Student: The target is cyclic pyranopterin monophosphate synthase from Helicobacter pylori.

Target sequence: MPLTHLNEENQPKMVDIGDKETTERIALASGRISMNKEAYDAIINHGVKKGPVLQTAIIAGIMGAKKTSELIPMCHPIMLNGVDIDILEEKETHSFKLYARVKTQAKTGVEMEALMSVSIGLLTIYDMVKAIDKSMTISGVMLEHKSGGKSGDYNAKK

Starting minibinder: GMVFDSVEAAENFLEWLERWAEEYRDRFDEMDKRLLADIMEELRQEIDEAKRNGRSRVIVRGQV

Modelled complex:
Amino acid sequence: MPLTHLNEENQPKMVDIGDKETTERIALASGRISMNKEAYDAIINHGVKKGPVLQTAIIAGIMGAKKTSELIPMCHPIMLNGVDIDILEEKETHSFKLYARVKTQAKTGVEMEALMSVSIGLLTIYDMVKAIDKSMTISGVMLEHKSGGKSGDYNAKK
Amino acid sequence: GMVFDSVEAAENFLEWLERWAEEYRDRFDEMDKRLLADIMEELRQEIDEAKRNGRSRVIVRGQV
Repeated sequence: MPLTHLNEENQPKMVDIGDKETTERIALASGRISMNKEAYDAIINHGVKKGPVLQTAIIAGIMGAKKTSELIPMCHPIMLNGVDIDILEEKETHSFKLYARVKTQAKTGVEMEALMSVSIGLLTIYDMVKAIDKSMTISGVMLEHKSGGKSGDYNAKK
Repeated sequence: GMVFDSVEAAENFLEWLERWAEEYRDRFDEMDKRLLADIMEELRQEIDEAKRNGRSRVIVRGQV
């Protein structure tokens, strides 16, 4: 109630509490994992004992997005309409760049869900190949884009 | 999304995923189980569609 210091109790609630605008919210996050050539080739050639690395990372990232409010204390539960993870192979640097695009219809944004999705996907890659390379680096976890909020869109500077 | 360059690759992944989901069933909560079921169903549908249309590529988007 914007005039709470006036204690406005003279108006019964005539309007449902859903008057706040629910909009389509989209967030795109990215991050990278870099490794030695042996680990990179093992992933590409499907030679990792624990199973299919990139597909498992995609599944884990989707799970992470959906469970963000369980782990990030200030995030409220949000029903997600979609989580789409794409992985770019960067052969020259033996790296994988994950992109997570998260969509919902909500009154709040989903940038934390996108960031969590990327982070969990990258950690899954790390876990599955750590027997081959213990010196891998996760880097560049960042928000690329968000839209649907009243303050306008955000795009990371390039 | 998950991209498979052949129907065989997609089928092999589906078989692996079914075994993995069953082996670790006790570790998954209901949200996880629904997600895995949805992914497996989408994968089955995309495999069937690729077979019907003579396409080799299978794409699973993971969208609800």

Tutor: All the structures here, and every verdict on whether binding rises, falls or holds, are computed rather than measured.

Student: The binder's Phe13 touches target Pro52, Gln55 and Ile59, Leu35 touches Ile62 and Met63, Leu36 touches Met63, and Ile39 grazes Ile59. Does Phe13Tyr/Leu35Val/Leu36Met/Ile39Arg strengthen or weaken the complex?

Tutor: It is predicted to weaken it greatly, leaving no reliable pose. Adding polarity and charge against a largely hydrophobic surface may be costly, but no single edit can be blamed.

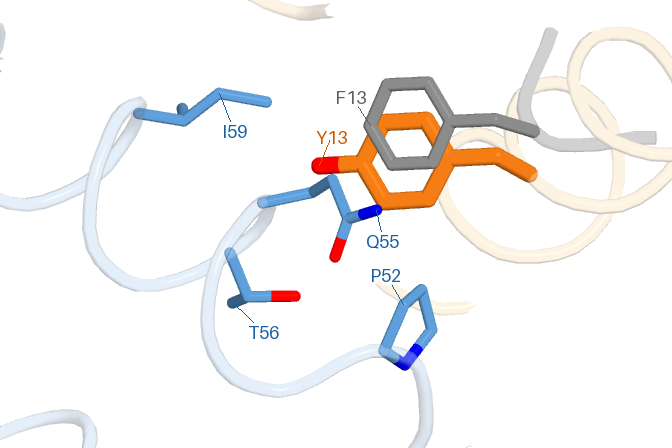
Phe13Tyr near target Pro52, Gln55, Thr56 and Ile59, with the old side chain gray, the new one orange and target residues blue. The close-ups each come from a single predicted structure, whose polar contacts are dashed; the text counts only contacts that most of the models share.

Student: Is Leu36Trp alone, at that contact with target Met63, a stronger binder?

Tutor: No, it is predicted to be much weaker, with no convincing placement. Tryptophan is hydrophobic too, so its bulk is the likely problem.

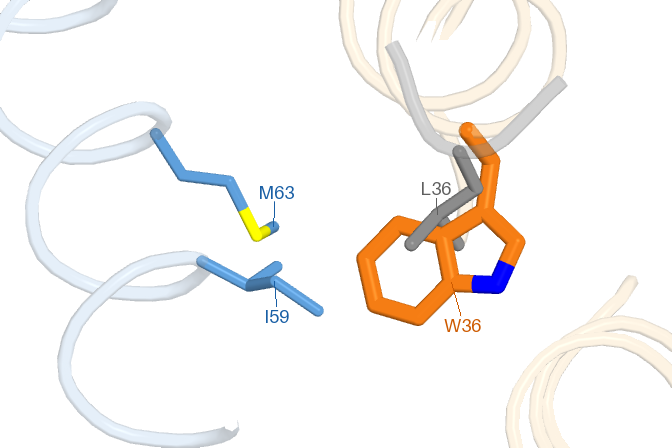
Leu36Trp near target Ile59 and Met63.

Student: Binder Gly1 hydrogen-bonds through its backbone to target Asp84, Ile85 and Asp86. Phe28 and Leu35 both meet target Met63, while Gly62 has no lasting contact. Is Gly1Leu/Phe28Thr/Leu35Arg/Gly62Trp worse than the best design so far?

Tutor: Yes, far worse in the prediction, and it cannot be placed reliably. Arginine may suit the hydrophobic site poorly, and replacing glycines may strain the backbone.

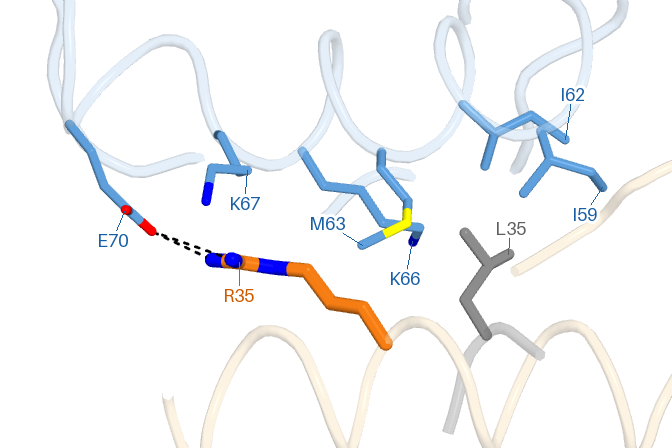
Leu35Arg near target Ile62, Met63 and Lys66.

Student: The binder's terminal Val64 rests against target Asn81 and Gly82. How does Val64Tyr compare with the best design so far?

Tutor: It probably outperforms it by a wide margin, and is carried forward. Tyr64 lies against target Ile62, while its backbone hydrogen-bonds to Lys66 and to the backbone of Val83. Binder Met31 also gains contact with target Lys67. The longer ring seems to reach hydrophobic surface that valine misses, anchoring the tail.

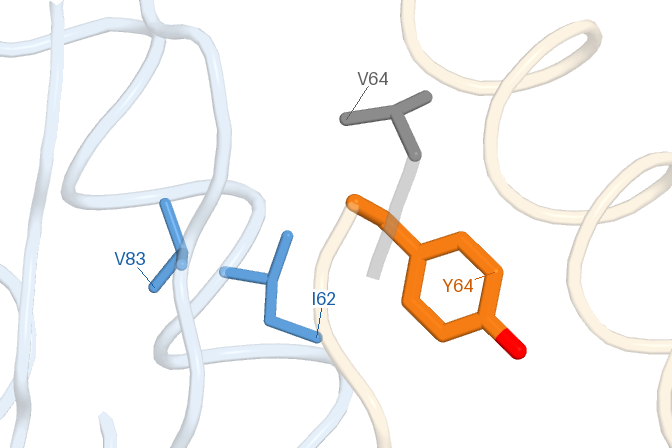
Val64Tyr near target Ile62 and Val83, with the old binder laid onto the new pose.

Student: Binder Ala9 has no stable contact, Trp16 touches target Gly51 and Pro52, and Phe28 and Asp32 touch Met63, with Asp32 also forming a salt bridge to Lys67. I need at least a match for the best design so far. Does Ala9Phe/Trp16Tyr/Phe28Tyr/Asp32Glu clear that bar?

Tutor: Yes, it is predicted to surpass it, so all four edits stay. Phe9, in the first helix, reaches target His46, Pro52 and Gln55. Tyr16 keeps the old packing and adds hydrogen bonds to target Thr56 and the Lys50 backbone. Tyr28 still meets Met63, and Glu32 keeps its contacts while also leaning on Lys67. Broader packing and new hydrogen bonds could both contribute.

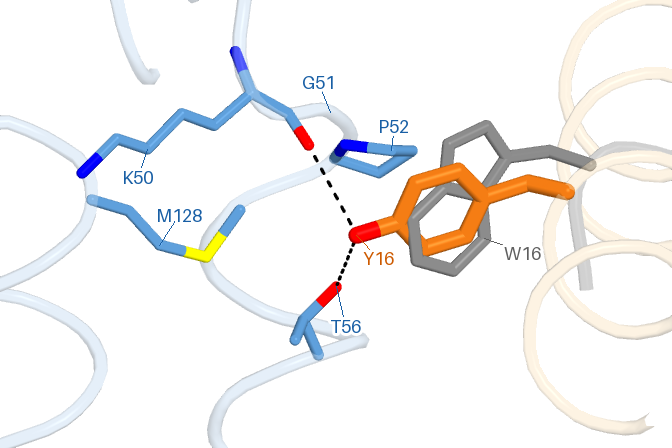
Trp16Tyr near target Lys50, Gly51, Pro52 and Thr56.

Student: Binder Tyr28, Glu32 and Leu35 surround target Met63, and Asp29 and Glu32 pair with target Lys67. Is Tyr28Phe/Asp29Leu/Glu32Arg/Leu35Val a gain, a loss or a wash?

Tutor: A large predicted loss, with no dependable pose. Both acidic partners of Lys67 disappear and a positive charge replaces one, which plausibly hurts, though the other edits may too.

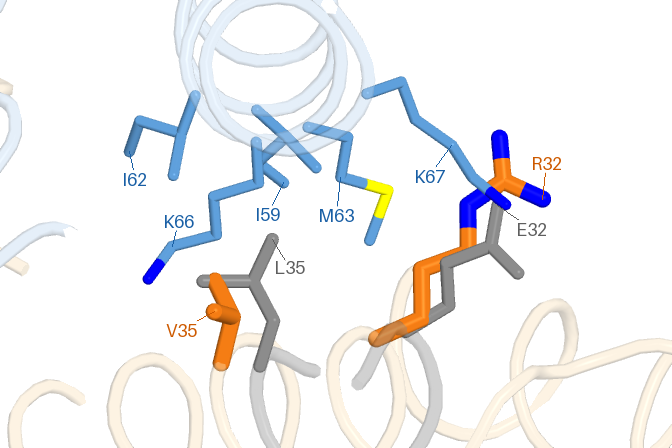
Leu35Val and Glu32Arg near target Ile62, Met63 and Lys67.

Student: Binder Leu17 touches target Ile59, Arg61 forms salt bridges with Asp84 and Asp86, and Tyr64 sits on Ile62. Does Leu17Ile/Arg61Thr/Tyr64Phe strengthen or weaken the complex?

Tutor: It weakens the modelled complex. Ile17 and Phe64 keep that packing, but Thr61 loses the salt bridges, the tail loses its backbone bond to target Val83, and binder Met2 leaves Ile59. The lost polar contacts may explain it.

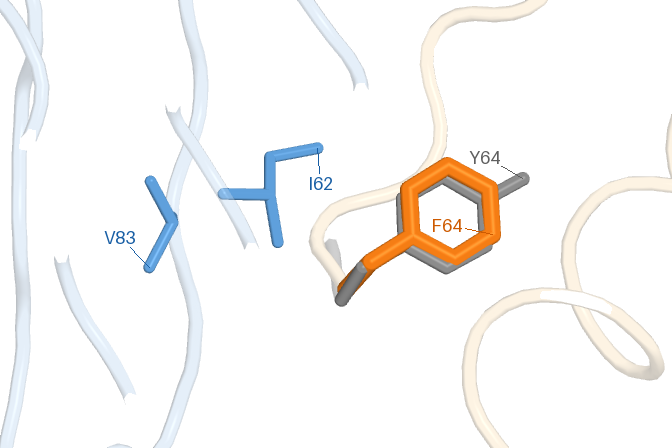
Tyr64Phe near target Ile62 and Val83.

Student: In the binder's first strand, Met2 touches target Gln55, Ile58 and Ile59, and the Val3 backbone bonds to Gln55. Binder Arg55, in a loop, has no regular partner. Is Met2Ile/Val3Lys/Arg55Leu a stronger binder?

Tutor: Yes, it is predicted to be stronger, and becomes the best design so far. Ile2 and Lys3 keep the same contacts and Leu55 adds none, so the contacts don't explain the gain. Isoleucine's preference for strands might help.

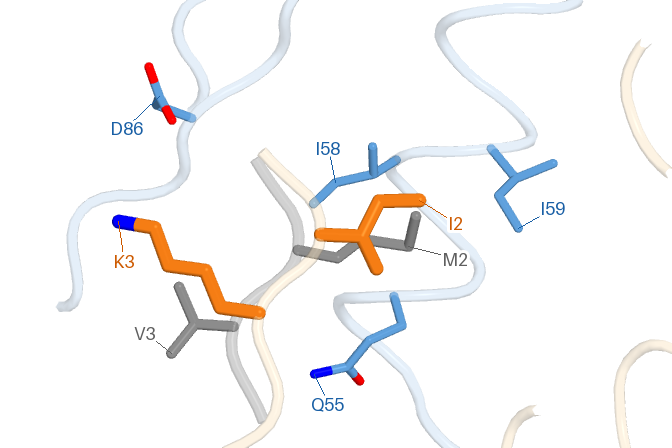
Met2Ile and Val3Lys near target Gln55, Ile58, Ile59 and Asp86.

Student: Binder Gly1 bonds to the target strand around Ile85, Phe13 and Tyr16 meet target Pro52, and Leu35 covers Ile62 and Met63. Is Gly1Ser/Phe13Pro/Tyr16Trp/Leu35His worse than the best design so far?

Tutor: Yes, it is expected to bind far worse, and no credible pose emerges. Proline may disrupt the first helix, and histidine brings polarity to a hydrophobic contact, but these effects aren't separated.

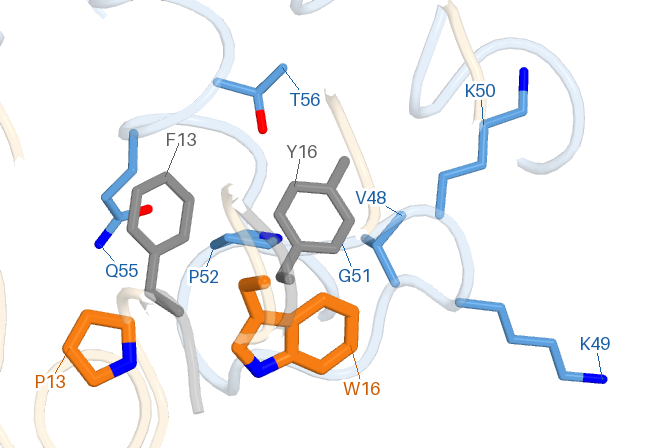
Tyr16Trp and Phe13Pro near target Lys50, Gly51, Pro52 and Gln55.

Student: Binder Tyr28 sits in a loop against target Met63. How does Tyr28Phe alone compare?

Tutor: It probably underperforms the best design so far. Phe28 still touches Met63, but binder Tyr16 loses its bond to the target's Lys50 backbone. The hydroxyl at 28 has no evident target partner, so its benefit may be indirect.

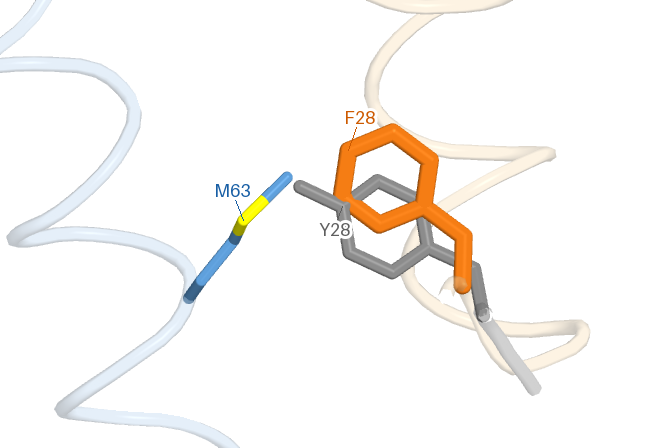
Tyr28Phe beside target Met63.

Student: Trp20, in the binder's first helix, lies against target Thr56 and Ile59. Does Trp20Ile at least match the best design so far?

Tutor: No, its predicted binding falls short. Ile20 makes no lasting contact, binder Tyr16 loses target Lys50 and Gly51, and binder Tyr28 loses Met63. The large ring apparently both reaches the target and supports nearby contacts.

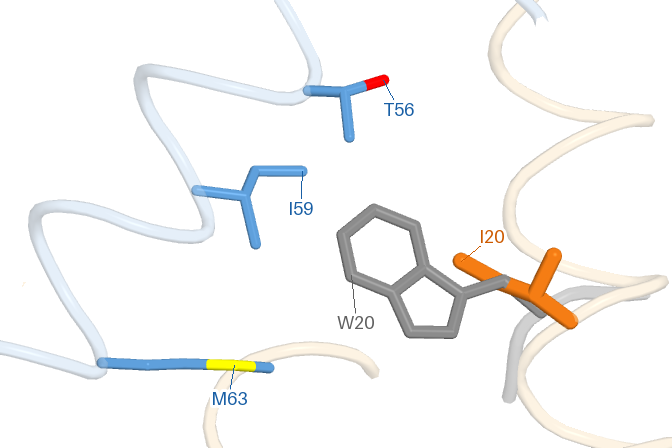
Trp20Ile near target Thr56, Ile59 and Met63.

Student: Binder Tyr28 and Glu32 touch target Met63, and Asp29 and Glu32 pair with Lys67, although Asp29 is also near the target's acidic Glu70. Tyr28Phe/Asp29Glu/Glu32Pro: gain, loss or wash?

Tutor: A large computed loss. Glu29 keeps both the salt bridge and the nearby like charge, but Pro32 only brushes Met63 and Lys67. Phe28 loses contact, and Tyr16 again loses its bond to target Lys50. Beyond the known cost of Tyr28Phe, proline removes a salt bridge and may distort the second helix.

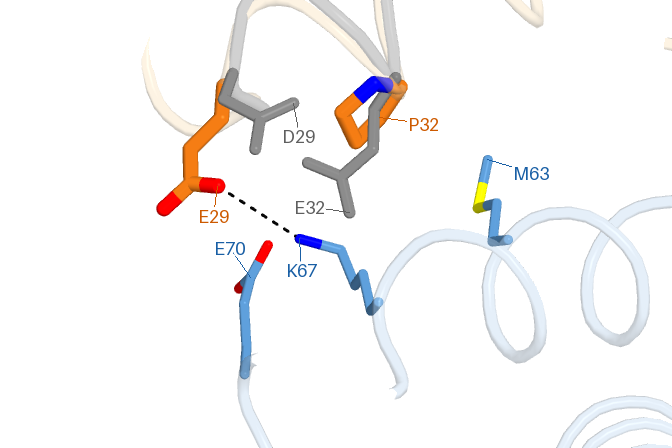
Asp29Glu and Glu32Pro near target Met63, Lys67 and Glu70.

Student: Binder Phe13 spans target Pro52, Gln55 and Ile59. Does Phe13Ile strengthen or weaken the complex?

Tutor: It is predicted to weaken it sharply, with no trustworthy pose. Hydrophobicity alone seems insufficient here, and the flat ring probably fits in a way branched isoleucine cannot.

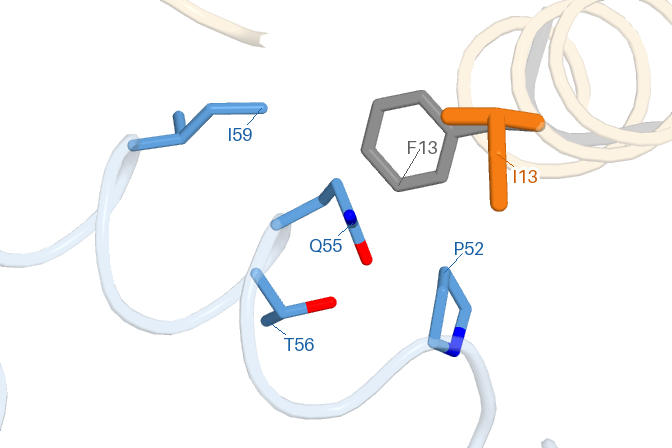
Phe13Ile near target Pro52, Gln55, Thr56 and Ile59.

Student: Binder Phe9 covers target His46, Pro52 and Gln55, Asp29 pairs with Lys67, and Tyr64 holds Ile62 and Lys66. Is Phe9Glu/Asp29Ser/Tyr64Val a stronger binder?

Tutor: No, it's much weaker in the prediction. Glu9 only grazes His46 and Gln55, while Ser29 and Val64 have no stable contacts. Binder Lys3 and Tyr16 also lose hydrogen bonds. Giving up two rings and a salt bridge probably loosens several regions at once.

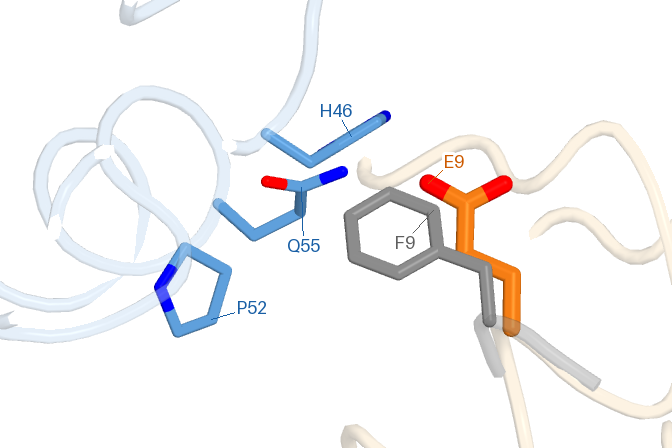
Phe9Glu near target His46, Pro52 and Gln55.

Student: Binder Ile2 touches target Gln55, Ile58 and Ile59, with Phe9 on the His46 and Pro52 patch and Tyr64 on Ile62. Is Ile2Met/Phe9His/Tyr64Val worse than the best design so far?

Tutor: Yes, it is predicted to be worse. Met2 keeps the same partners, but His9 retains only His46, and Val64 just skims target Lys66, Asn81 and Gly82. Binder Asp5 gains a hydrogen bond to His46 and Leu36 reaches Ile59, apparently too little to offset the reduced packing.

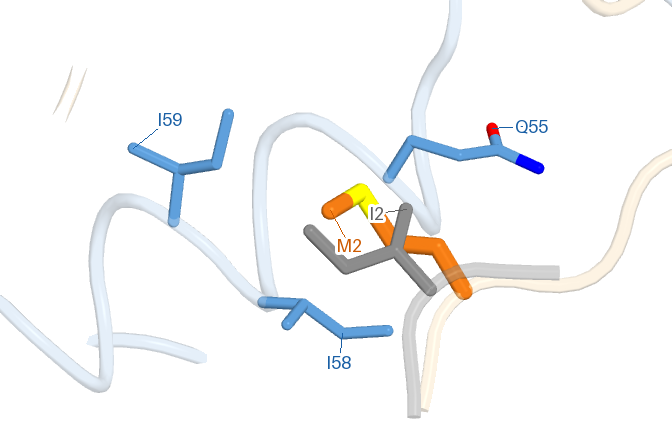
Ile2Met near target Gln55, Ile58 and Ile59.

Student: Binder Phe4 and Phe9 touch target Gln55, Phe9 also meets His46 and Pro52, Ile39 touches Ile59, and Gln63 grazes Asn81, Gly82 and Lys103. How does Phe4Tyr/Phe9Val/Ile39Val/Gln63Asn compare?

Tutor: It probably underperforms the best design so far by a wide margin. Tyr4 and Val39 keep their partners, Asn63 meets target Gly82 and Asp84 and bonds to the Val83 backbone, and Tyr16 gains Thr56. However, Val9 retains only His46, binder Ile2 and Leu17 leave Ile59, and Gly1 loses its bond to Ile85. These losses seem to outweigh the additions.

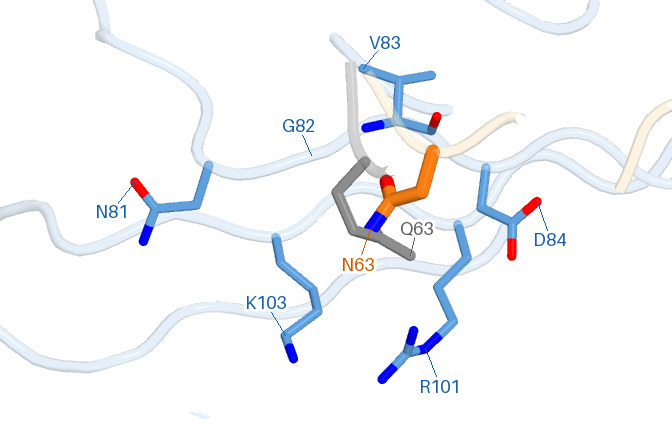
Gln63Asn near target Asn81, Gly82, Val83, Asp84 and Lys103.

Student: Which design is best overall?

Tutor: The one carrying Met2Ile/Val3Lys/Ala9Phe/Trp16Tyr/Phe28Tyr/Asp32Glu/Arg55Leu/Val64Tyr. It is predicted to bind far better than the start, with a confidently modelled interface.

Its sequence: GIKFDSVEFAENFLEYLERWAEEYRDRYDEMEKRLLADIMEELRQEIDEAKRNGLSRVIVRGQY

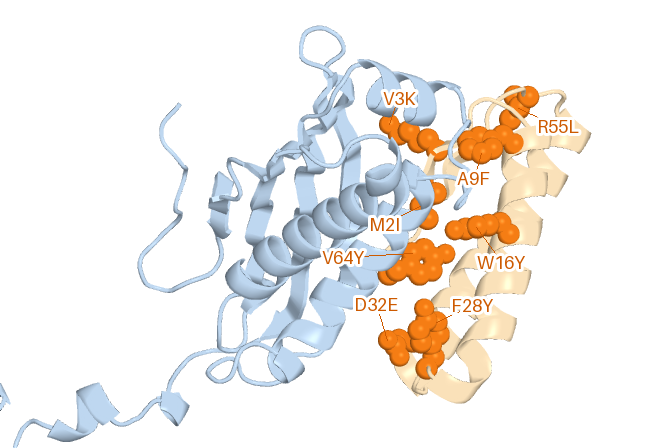
The whole final complex, with the target pale blue, the binder pale orange and side chains that differ from the start as orange spheres.

Student: What does this target want from a binder?

Tutor: The predictions favor close hydrophobic packing along the target helix bearing Ile58, Ile59, Ile62 and Met63, supplied by binder Ile2, Leu17, Leu35, Leu36 and Ile39. They also favor aromatic rings: Phe9 and Phe13 at target Pro52 and Gln55, Trp20 at Thr56 and Ile59, Tyr28 at Met63, and Tyr64 at Ile62. Single edits support 13, 20, 28 and 64, whereas the case for 9 rests on combined edits.

Around that core, the favored design has acidic residues at 29 and 32 facing target Lys67, Tyr16 bonding to the Lys50 backbone, and the Gly1 backbone paired with the target's strand.

The predictions argue against tryptophan at binder 36 and against smaller side chains at the aromatic positions. Helix prolines, a positive charge at 32 and replacements for Leu35 also look risky, though each appears only alongside other edits.